# Fitting a minibinder to the helices of Csm2

How can a small protein grip a surface where aromatic rings lie among charged side chains? Covering the rings shields them from water, but burying a charge without a partner is costly. This is the problem posed by a largely helical site on the CRISPR system Cms protein Csm2.

Target sequence: MSNSMSIEDVKRDISTLEKLSDLEVKKYADTGGYADIIAQANKNLKTTQLRKFFGAIRNMEKNASSWENIEADFYLLKPQLANARGRDLIPKGFYDIMMSIMDKVDRGDDKEKLENFRVFVSFLESIVAYHKFYTS

Starting minibinder, 86 residues: MTERERREFIEFIEDYFDVVDVLKNLYKVPSSEIRRVKREAIRNKNEDEAVDLVVEFLRKNGLDRLADRFLEKYEELLERRRRRRQ

Structure prediction before any mutation:
């Protein structure tokens, strides 16, 4: 029996989450998990674009003592990503999965939203690490 | 072995250990051990021995799937080198 997950399985699993902090680290970070699958499905994403997006999010994390501090910057990520998609700087597959993940960040109260954001950072960090294997 | 090939191997090790860092807390791998094994692998001029060291480290820490992936990527690196020589 095949135990390989597809990118469609990942999308489905994420869509069923109530909030991102419900996602276990083992599911997204482990080899053969979500971050690995997303990286494999998006090996045509240029490393410079991935690191630019992740760099913006790490800068937000510096002020992430409260959701209020990062809320505006978080919501501005969506038009930034849409602009990159419209300029053909990122693949559609990457755009779609990032929008799905980000939809699960602004769920719950402000404390929960901040927890979700921290999972988002860790998840993206995992994607960056695995992506190096498929673009090197 | 050429200077280019040496740099490729070092980059391969460094990129791989970024994934190990992502997984260190899940598998309870001490950061000091990660730094030590990485340094030993990079310093070893016999690449097959360096790869064996890394595989042994990964399997010891329960990272068997990652060890299998590492070996697969090393074989791909060797195949790319062989093709360039033709």
């Amino acid at each position: 029996m095949s135990n390989s997950m597809s990118i469609e399985d990942v999308k489905r699993d994420i869509s069923t989450l109530e909030k991102l902090s419900d996602l276990e680290v083992k599911k997204y970070a482990d080899t053969g998990g979500y971050a690995d699958i997303i990286a494999q499905a998006n090996k045509n994403l240029k490393t410079t674009q991935l690191r630019k997006f992740f760099g913006a999010i790490r800068n937000m994390e510096k002020n992430a003592s409260s959701w209020e501090n990062i809320e505006a910057d978080f919501y501005l990520l969506k038009p930034q990503l849409a602009n990159a998609r419209g300029r053909d700087l990122i693949p559609k597959g990457f755009y779609d999965i990032m929008m799905s993940i980000m939809d699960k960040v602004d769920r719950g109260d402000d404390k929960e939203k901040l927890e979700n954001f921290r999972v988002f950072v860790s998840f993206l960090e995992s994607i960056v690490a695995y992506h190096k294997f498929y673009t090197s | 072995m050429t200077e280019r090939e040496r740099r490729e191997f070092i980059e391969f090790i460094e990129d791989y250990f970024d994934v190990v860092d992502v997984l260190k807390n899940l598998y309870k791998v001490p950061s000091s051990e990660i730094r030590r094994v990485k340094r030993e692998a990079i310093r070893n001029k016999n690449e097959d021995e360096a790869v064996d060291l890394v595989v042994e480290f990964l399997r010891k820490n329960g990272l068997d799937r990652l060890a299998d992936r590492f070996l697969e990527k090393y074989e791909e690196l060797l195949e790319r080198r062989r093709r360039r020589r033709q």

All structures and changes in binding described here are computational predictions, with nothing measured. Each design is made from the current lead, the best so far, and compared with it. Substitutions are always in the binder, and target residues are marked as such.

## p.Asp15Asn and p.Tyr16Val

What happens when helix 1 gives up a charge and a ring? The modelled interface improves greatly, and this design becomes the current lead. Asn15 keeps aspartate's contact with target Lys132, adding packing against target Phe133 and a hydrogen bond to target Ser136. Val16, like tyrosine, touches target Phe133. The added contacts may explain the gain, though neither substitution is tested alone.

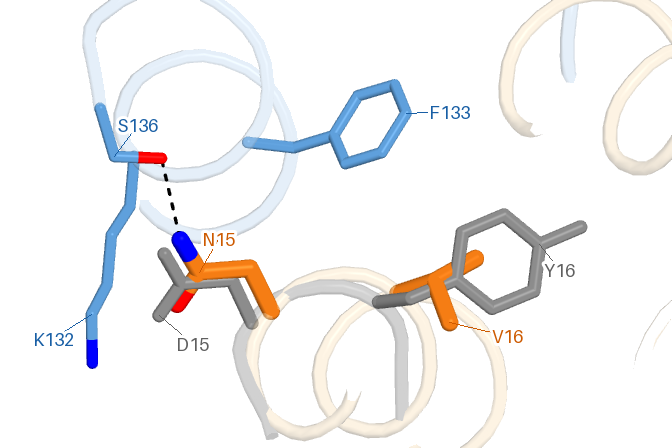
p.Asp15Asn and p.Tyr16Val near target Lys132, Phe133 and Ser136, with old side chains gray, new ones orange and target residues blue. Only one of the repeated predictions is pictured each time, with dashes for its possible hydrogen bonds; only those that persist from model to model count as bonds in the text.

## p.Asp18Arg and p.Arg69Met

Does it matter if helix 1 reverses a charge and helix 4 drops one? The modelled interface holds level, so the lead stays. Salt bridges from Asp18 to target Lys132 and Arg69 to target Asp36 disappear. Arg18 still touches that lysine, and Met69 lies against target Thr31, Tyr130 and Phe133, so packing may compensate.

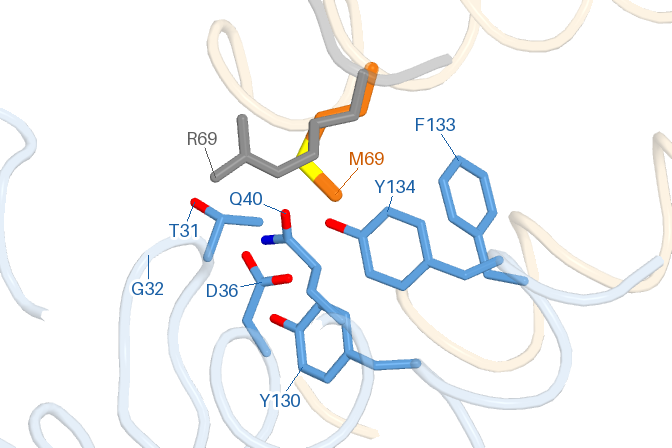
p.Arg69Met near target Thr31, Asp36, Tyr130 and Phe133.

## p.Arg65Tyr and p.Arg69Ser

What if two helix 4 arginines become tyrosine and serine? The modelled interface deteriorates. Tyr65 touches target Thr31 but lacks arginine's hydrogen bond to its backbone. Ser69 retains only target Phe133, probably being too short to reach target Asp36 and Tyr134.

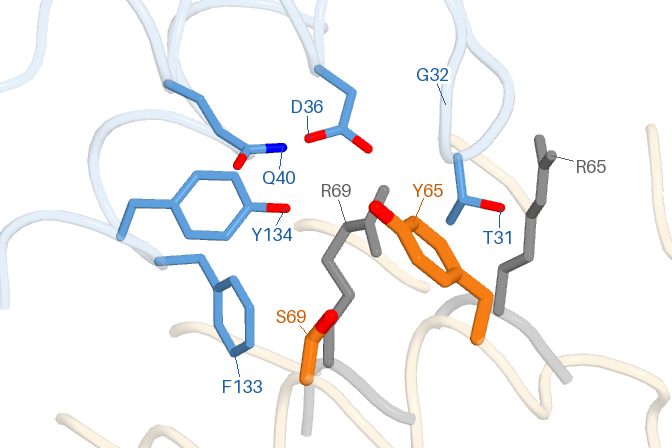
p.Arg65Tyr and p.Arg69Ser near target Thr31, Asp36 and Phe133.

## p.Leu23Trp and p.Arg65Glu

How do tryptophan in helix 1 and glutamate in helix 4 fare? The modelled interface deteriorates sharply, and the binder cannot be reliably placed. Tryptophan may crowd target Ala29, where Leu23 sits, and glutamate cannot donate Arg65's hydrogen bond.

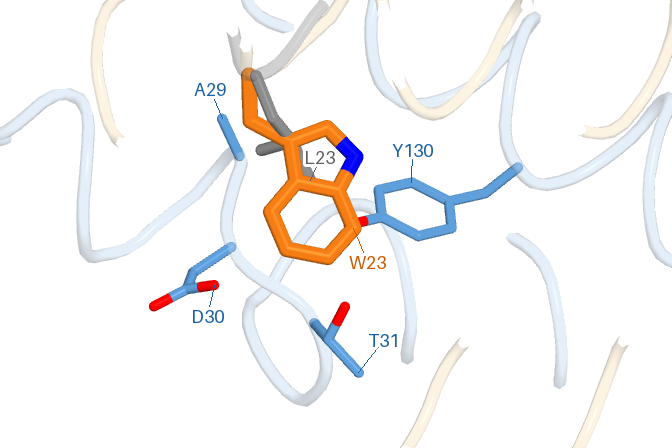
p.Leu23Trp near target Ala29, Asp30 and Tyr130.

## p.Leu26Glu and p.Tyr27Arg

What comes of charging two neighbours in helix 1? A large deterioration of the modelled interface follows. Glu26 forms a salt bridge with target Lys26, and Arg27 with target Asp30, but the leucine and tyrosine packing against that aspartate goes, along with tyrosine's hydrogen bond. Presumably the ion pairs, competing with water, do not repay the loss.

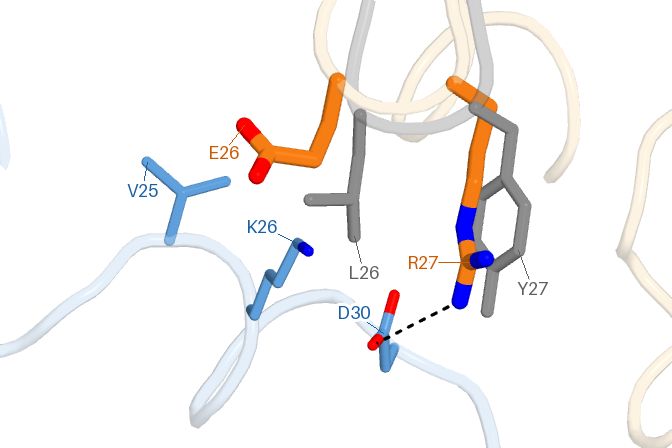
p.Leu26Glu and p.Tyr27Arg near target Lys26 and Asp30.

## p.Leu26Tyr, p.Arg65Ala and p.Leu66Ile

What about a ring in helix 1, with alanine and isoleucine in helix 4? The modelled interface deteriorates severely, leaving the new contacts uncertain. Tyrosine may fit poorly in Leu26's place against target Lys26 and Asp30. Alanine cannot supply Arg65's bond to target Thr31, which Leu66 only grazes.

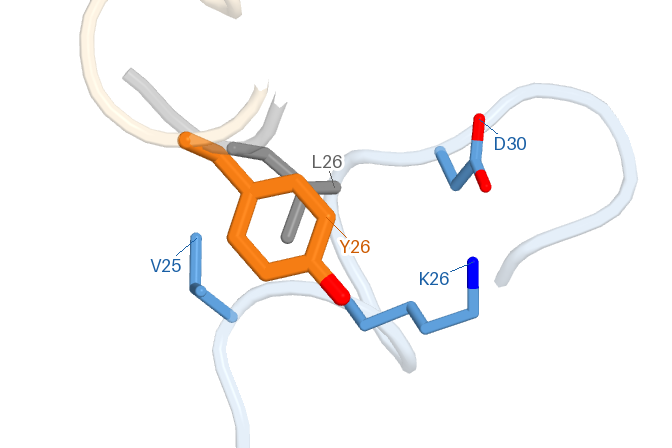
p.Leu26Tyr near target Val25, Lys26 and Asp30.

## p.Glu11Gln, p.Val19Met and p.Phe70Leu

Suppose helix 1 takes glutamine and methionine while helix 4 sheds a ring: what follows? The modelled interface deteriorates markedly. Met19 keeps valine's contacts with target Ala129 and Tyr130 and adds target Phe133, while positions 11 and 70 remain marginal. The contacts do not explain this result.

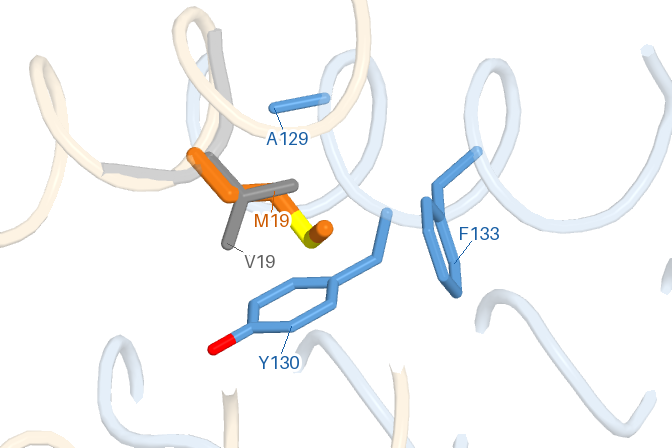
p.Val19Met near target Ala129, Tyr130 and Phe133.

## p.Asp18Thr, p.Leu23Tyr and p.Leu66Lys

How does the site receive threonine and tyrosine in helix 1, with lysine in helix 4? Its modelled interface with the binder deteriorates greatly, and no dependable arrangement emerges. A ring replacing Leu23 may crowd target Ala29, although losing Asp18's salt bridge or placing a charge near target Thr31 could contribute.

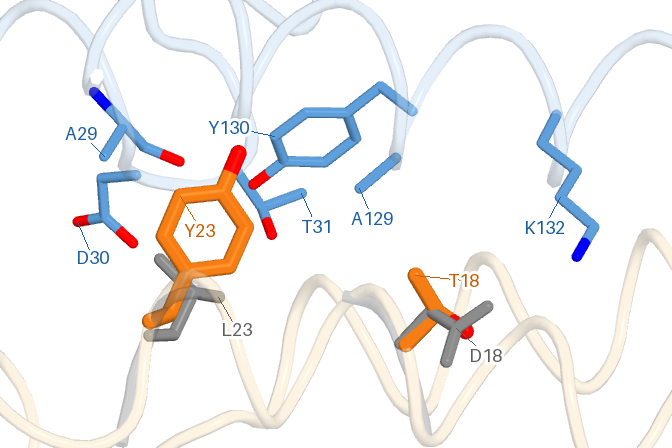
p.Leu23Tyr and p.Asp18Thr overlaid on the lead's pose, near target Ala29, Tyr130 and Lys132.

## p.Lys45Glu, p.Arg69Lys and p.Lys73Gln

What does altering charged residues in a loop and helix 4 do? The modelled interface is essentially unchanged, and the lead stands. Loop position 45 has no lasting target contact either way. Of arginine's partners, Lys69 keeps only target Phe133. Gln73 trades lysine's hydrogen bonds to the target backbone for packing against target Tyr134, suggesting those bonds are dispensable.

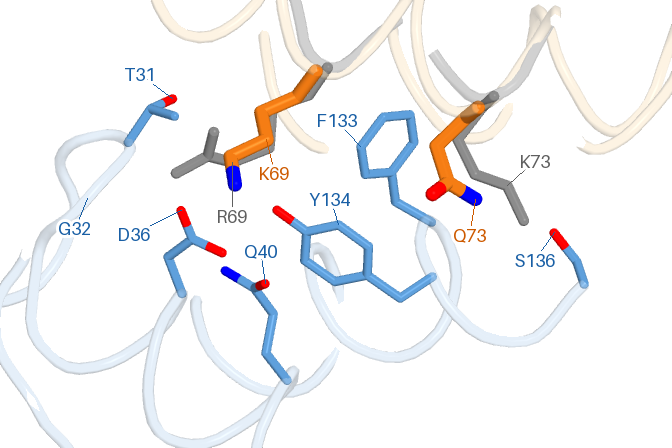
p.Arg69Lys and p.Lys73Gln near target Asp36, Phe133 and Tyr134.

## p.Asp18Trp and p.Lys73Gln

And if that glutamine comes with tryptophan in helix 1? The modelled interface improves, giving a new lead. Trp18 replaces the salt bridge to target Lys132 with packing, plausibly along lysine's hydrocarbon stem. Gln73 again meets target Phe133 and Tyr134, while binder Val19 and Phe70 gain contact with that phenylalanine and binder Arg80 bonds to the backbone of target Ser136. Credit belongs to the pair.

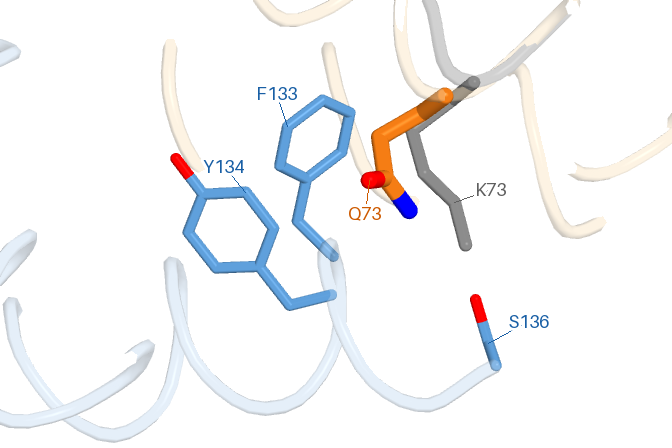
p.Lys73Gln near target Phe133, Tyr134 and Ser136.

## p.Leu23Asn and p.Glu76Lys

What do an amide in helix 1 and a charge reversal in helix 4 bring? They leave the modelled interface about the same and are not kept. Asn23 preserves leucine's packing against target Ala29 and hydrogen bonds to its backbone and to target Tyr130. Position 76, previously without a steady partner, now puts positive charge near target Lys43, perhaps cancelling a gain.

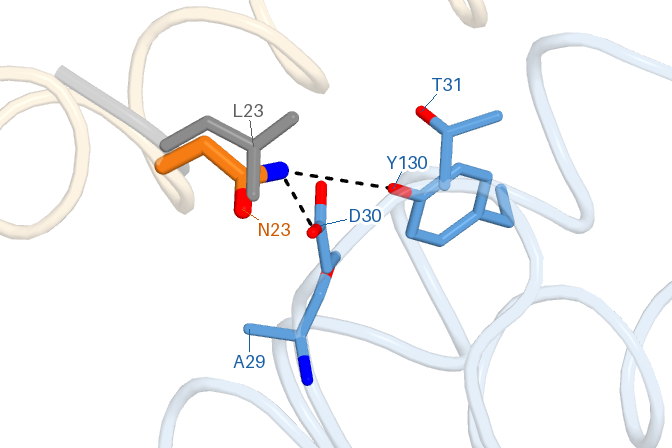
p.Leu23Asn near target Ala29 and Tyr130.

## p.Asn46Asp, p.Leu66Phe and p.Phe70Val

What if helix 4's ring moves one turn and a loop gains an acid? The modelled interface improves, and all three substitutions enter the current lead. Where leucine only brushes target Thr31, Phe66 rests against it and target Phe133. Val70 maintains contact with that same target ring, and position 46 still has no steady partner. Fuller aromatic packing is a plausible, untested cause.

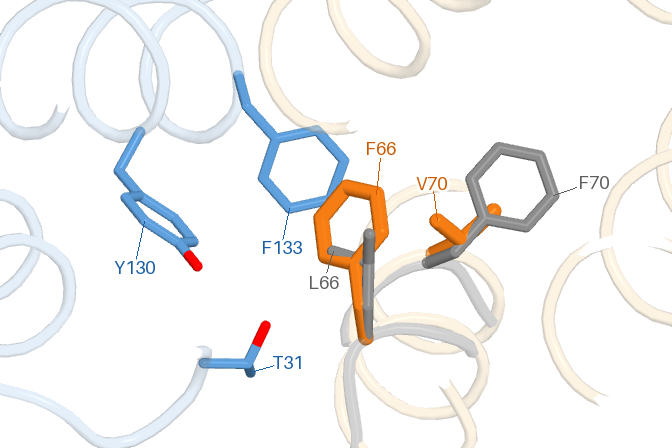
p.Leu66Phe and p.Phe70Val near target Thr31, Tyr130 and Phe133.

## p.Asn15Glu and p.Leu26Val

How does helix 1 respond to glutamate and valine? Here the modelled interface deteriorates. Glu15 keeps the hydrogen bond to target Ser136 but cannot donate asparagine's to the backbone of target Lys132. The shorter Val26 touches target Val25 and Lys26, losing target Asp30. Either loss could matter.

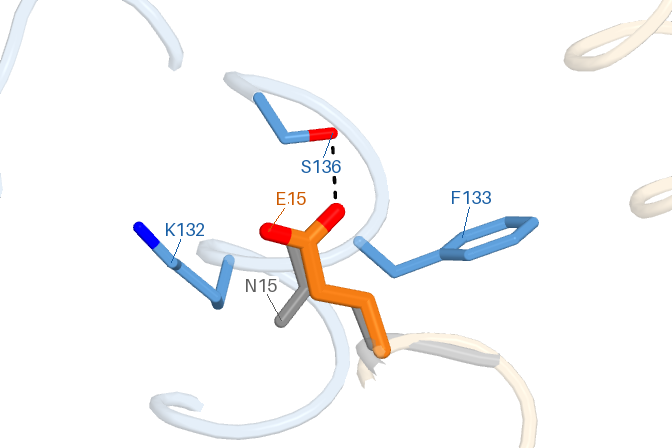
p.Asn15Glu near target Lys132 and Ser136.

## p.Val16Ala, p.Leu23Tyr and p.Phe66Leu

What results from enlarging position 23 while trimming 16 and 66? The modelled interface deteriorates steeply, with no trustworthy placement. Both trimmed residues cover target Phe133 in the lead, while Leu23 meets target Asp30. Every design with a ring at 23 shares this outcome, suggesting crowding, though each carries other substitutions.

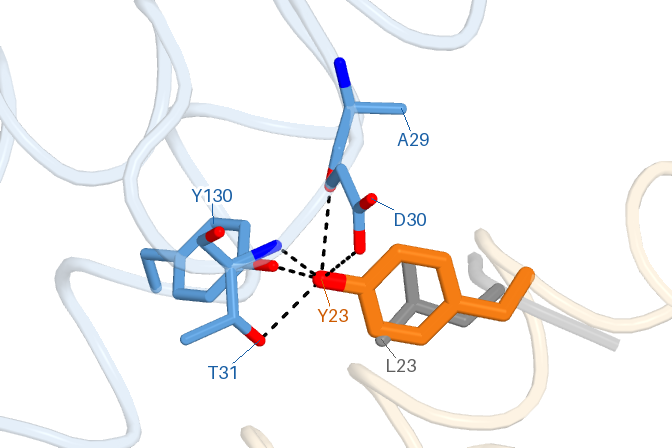
p.Leu23Tyr near target Ala29, Asp30 and Tyr130.

## p.Val22Gln and p.Arg69Asn

What is the effect of an amide in each of helices 1 and 4? It is a deterioration of the modelled interface. Gln22 adds target Glu125 and Ala129 to valine's contact with target Ser126. Asn69 still bonds to target Tyr134 but loses target Thr31 and Asp36, and binder Arg65 loses its hydrogen bond to the target backbone. These losses may outweigh the extra packing.

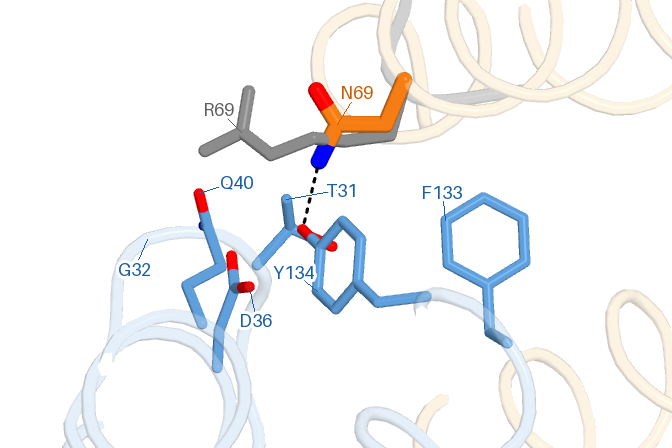
p.Arg69Asn near target Thr31, Asp36 and Tyr134.

## p.Leu26Thr and p.Gln73Ile

How do beta-branched residues in these two helices compare? With them, the modelled interface deteriorates. Ile73 keeps glutamine's partners, target Phe133 and Tyr134. Thr26 gives up leucine's packing against target Lys26 and Asp30 and merely skims target Val25, making it the likelier cause.

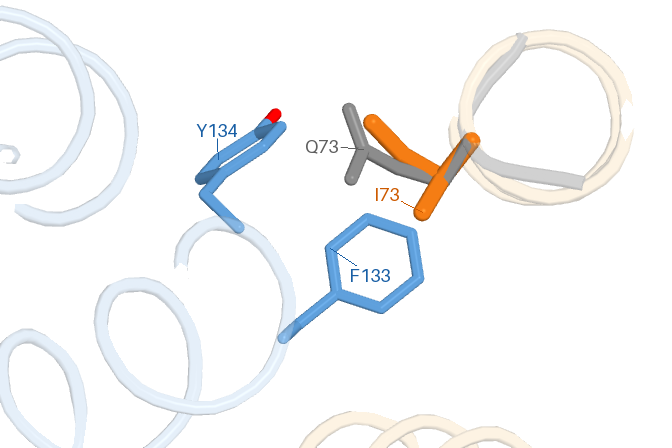
p.Gln73Ile near target Phe133 and Tyr134.

## What this target asks of a binder

The best design carries p.Asp15Asn, p.Tyr16Val, p.Asp18Trp, p.Asn46Asp, p.Leu66Phe, p.Phe70Val and p.Lys73Gln. Its modelled interface improves greatly on the start and is predicted with confidence.

Final sequence: MTERERREFIEFIENVFWVVDVLKNLYKVPSSEIRRVKREAIRNKDEDEAVDLVVEFLRKNGLDRFADRVLEQYEELLERRRRRRQ

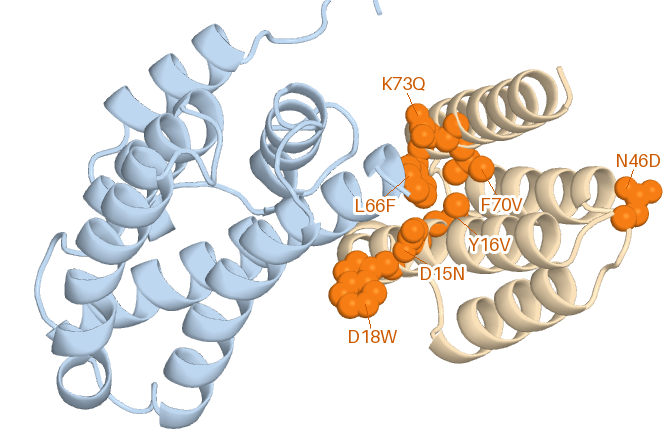
The final complex, with the target pale blue, the binder pale orange and side chains that differ from the start as orange spheres.

The predictions favor surrounding target Phe133 with nonpolar side chains from helices 1 and 4: Val16, Val19, Phe66 and Val70, edged by Gln73. They also favor a neutral hydrogen bond donor at 15 and a large ring at 18, which in the final complex lies against target Ala129. Along the rest of the site they favor keeping Leu26 and Tyr27 against target Asp30, Arg65 bonded to the backbone of target Thr31, and a long side chain at 69, whose salt bridge appears optional.

Because substitutions always come in groups, these preferences are inferences. Within that limit, the predictions argue against rings at 23, short polar residues at 69, replacing Leu26 or Arg65, and trading the packing at 26 and 27 for salt bridges.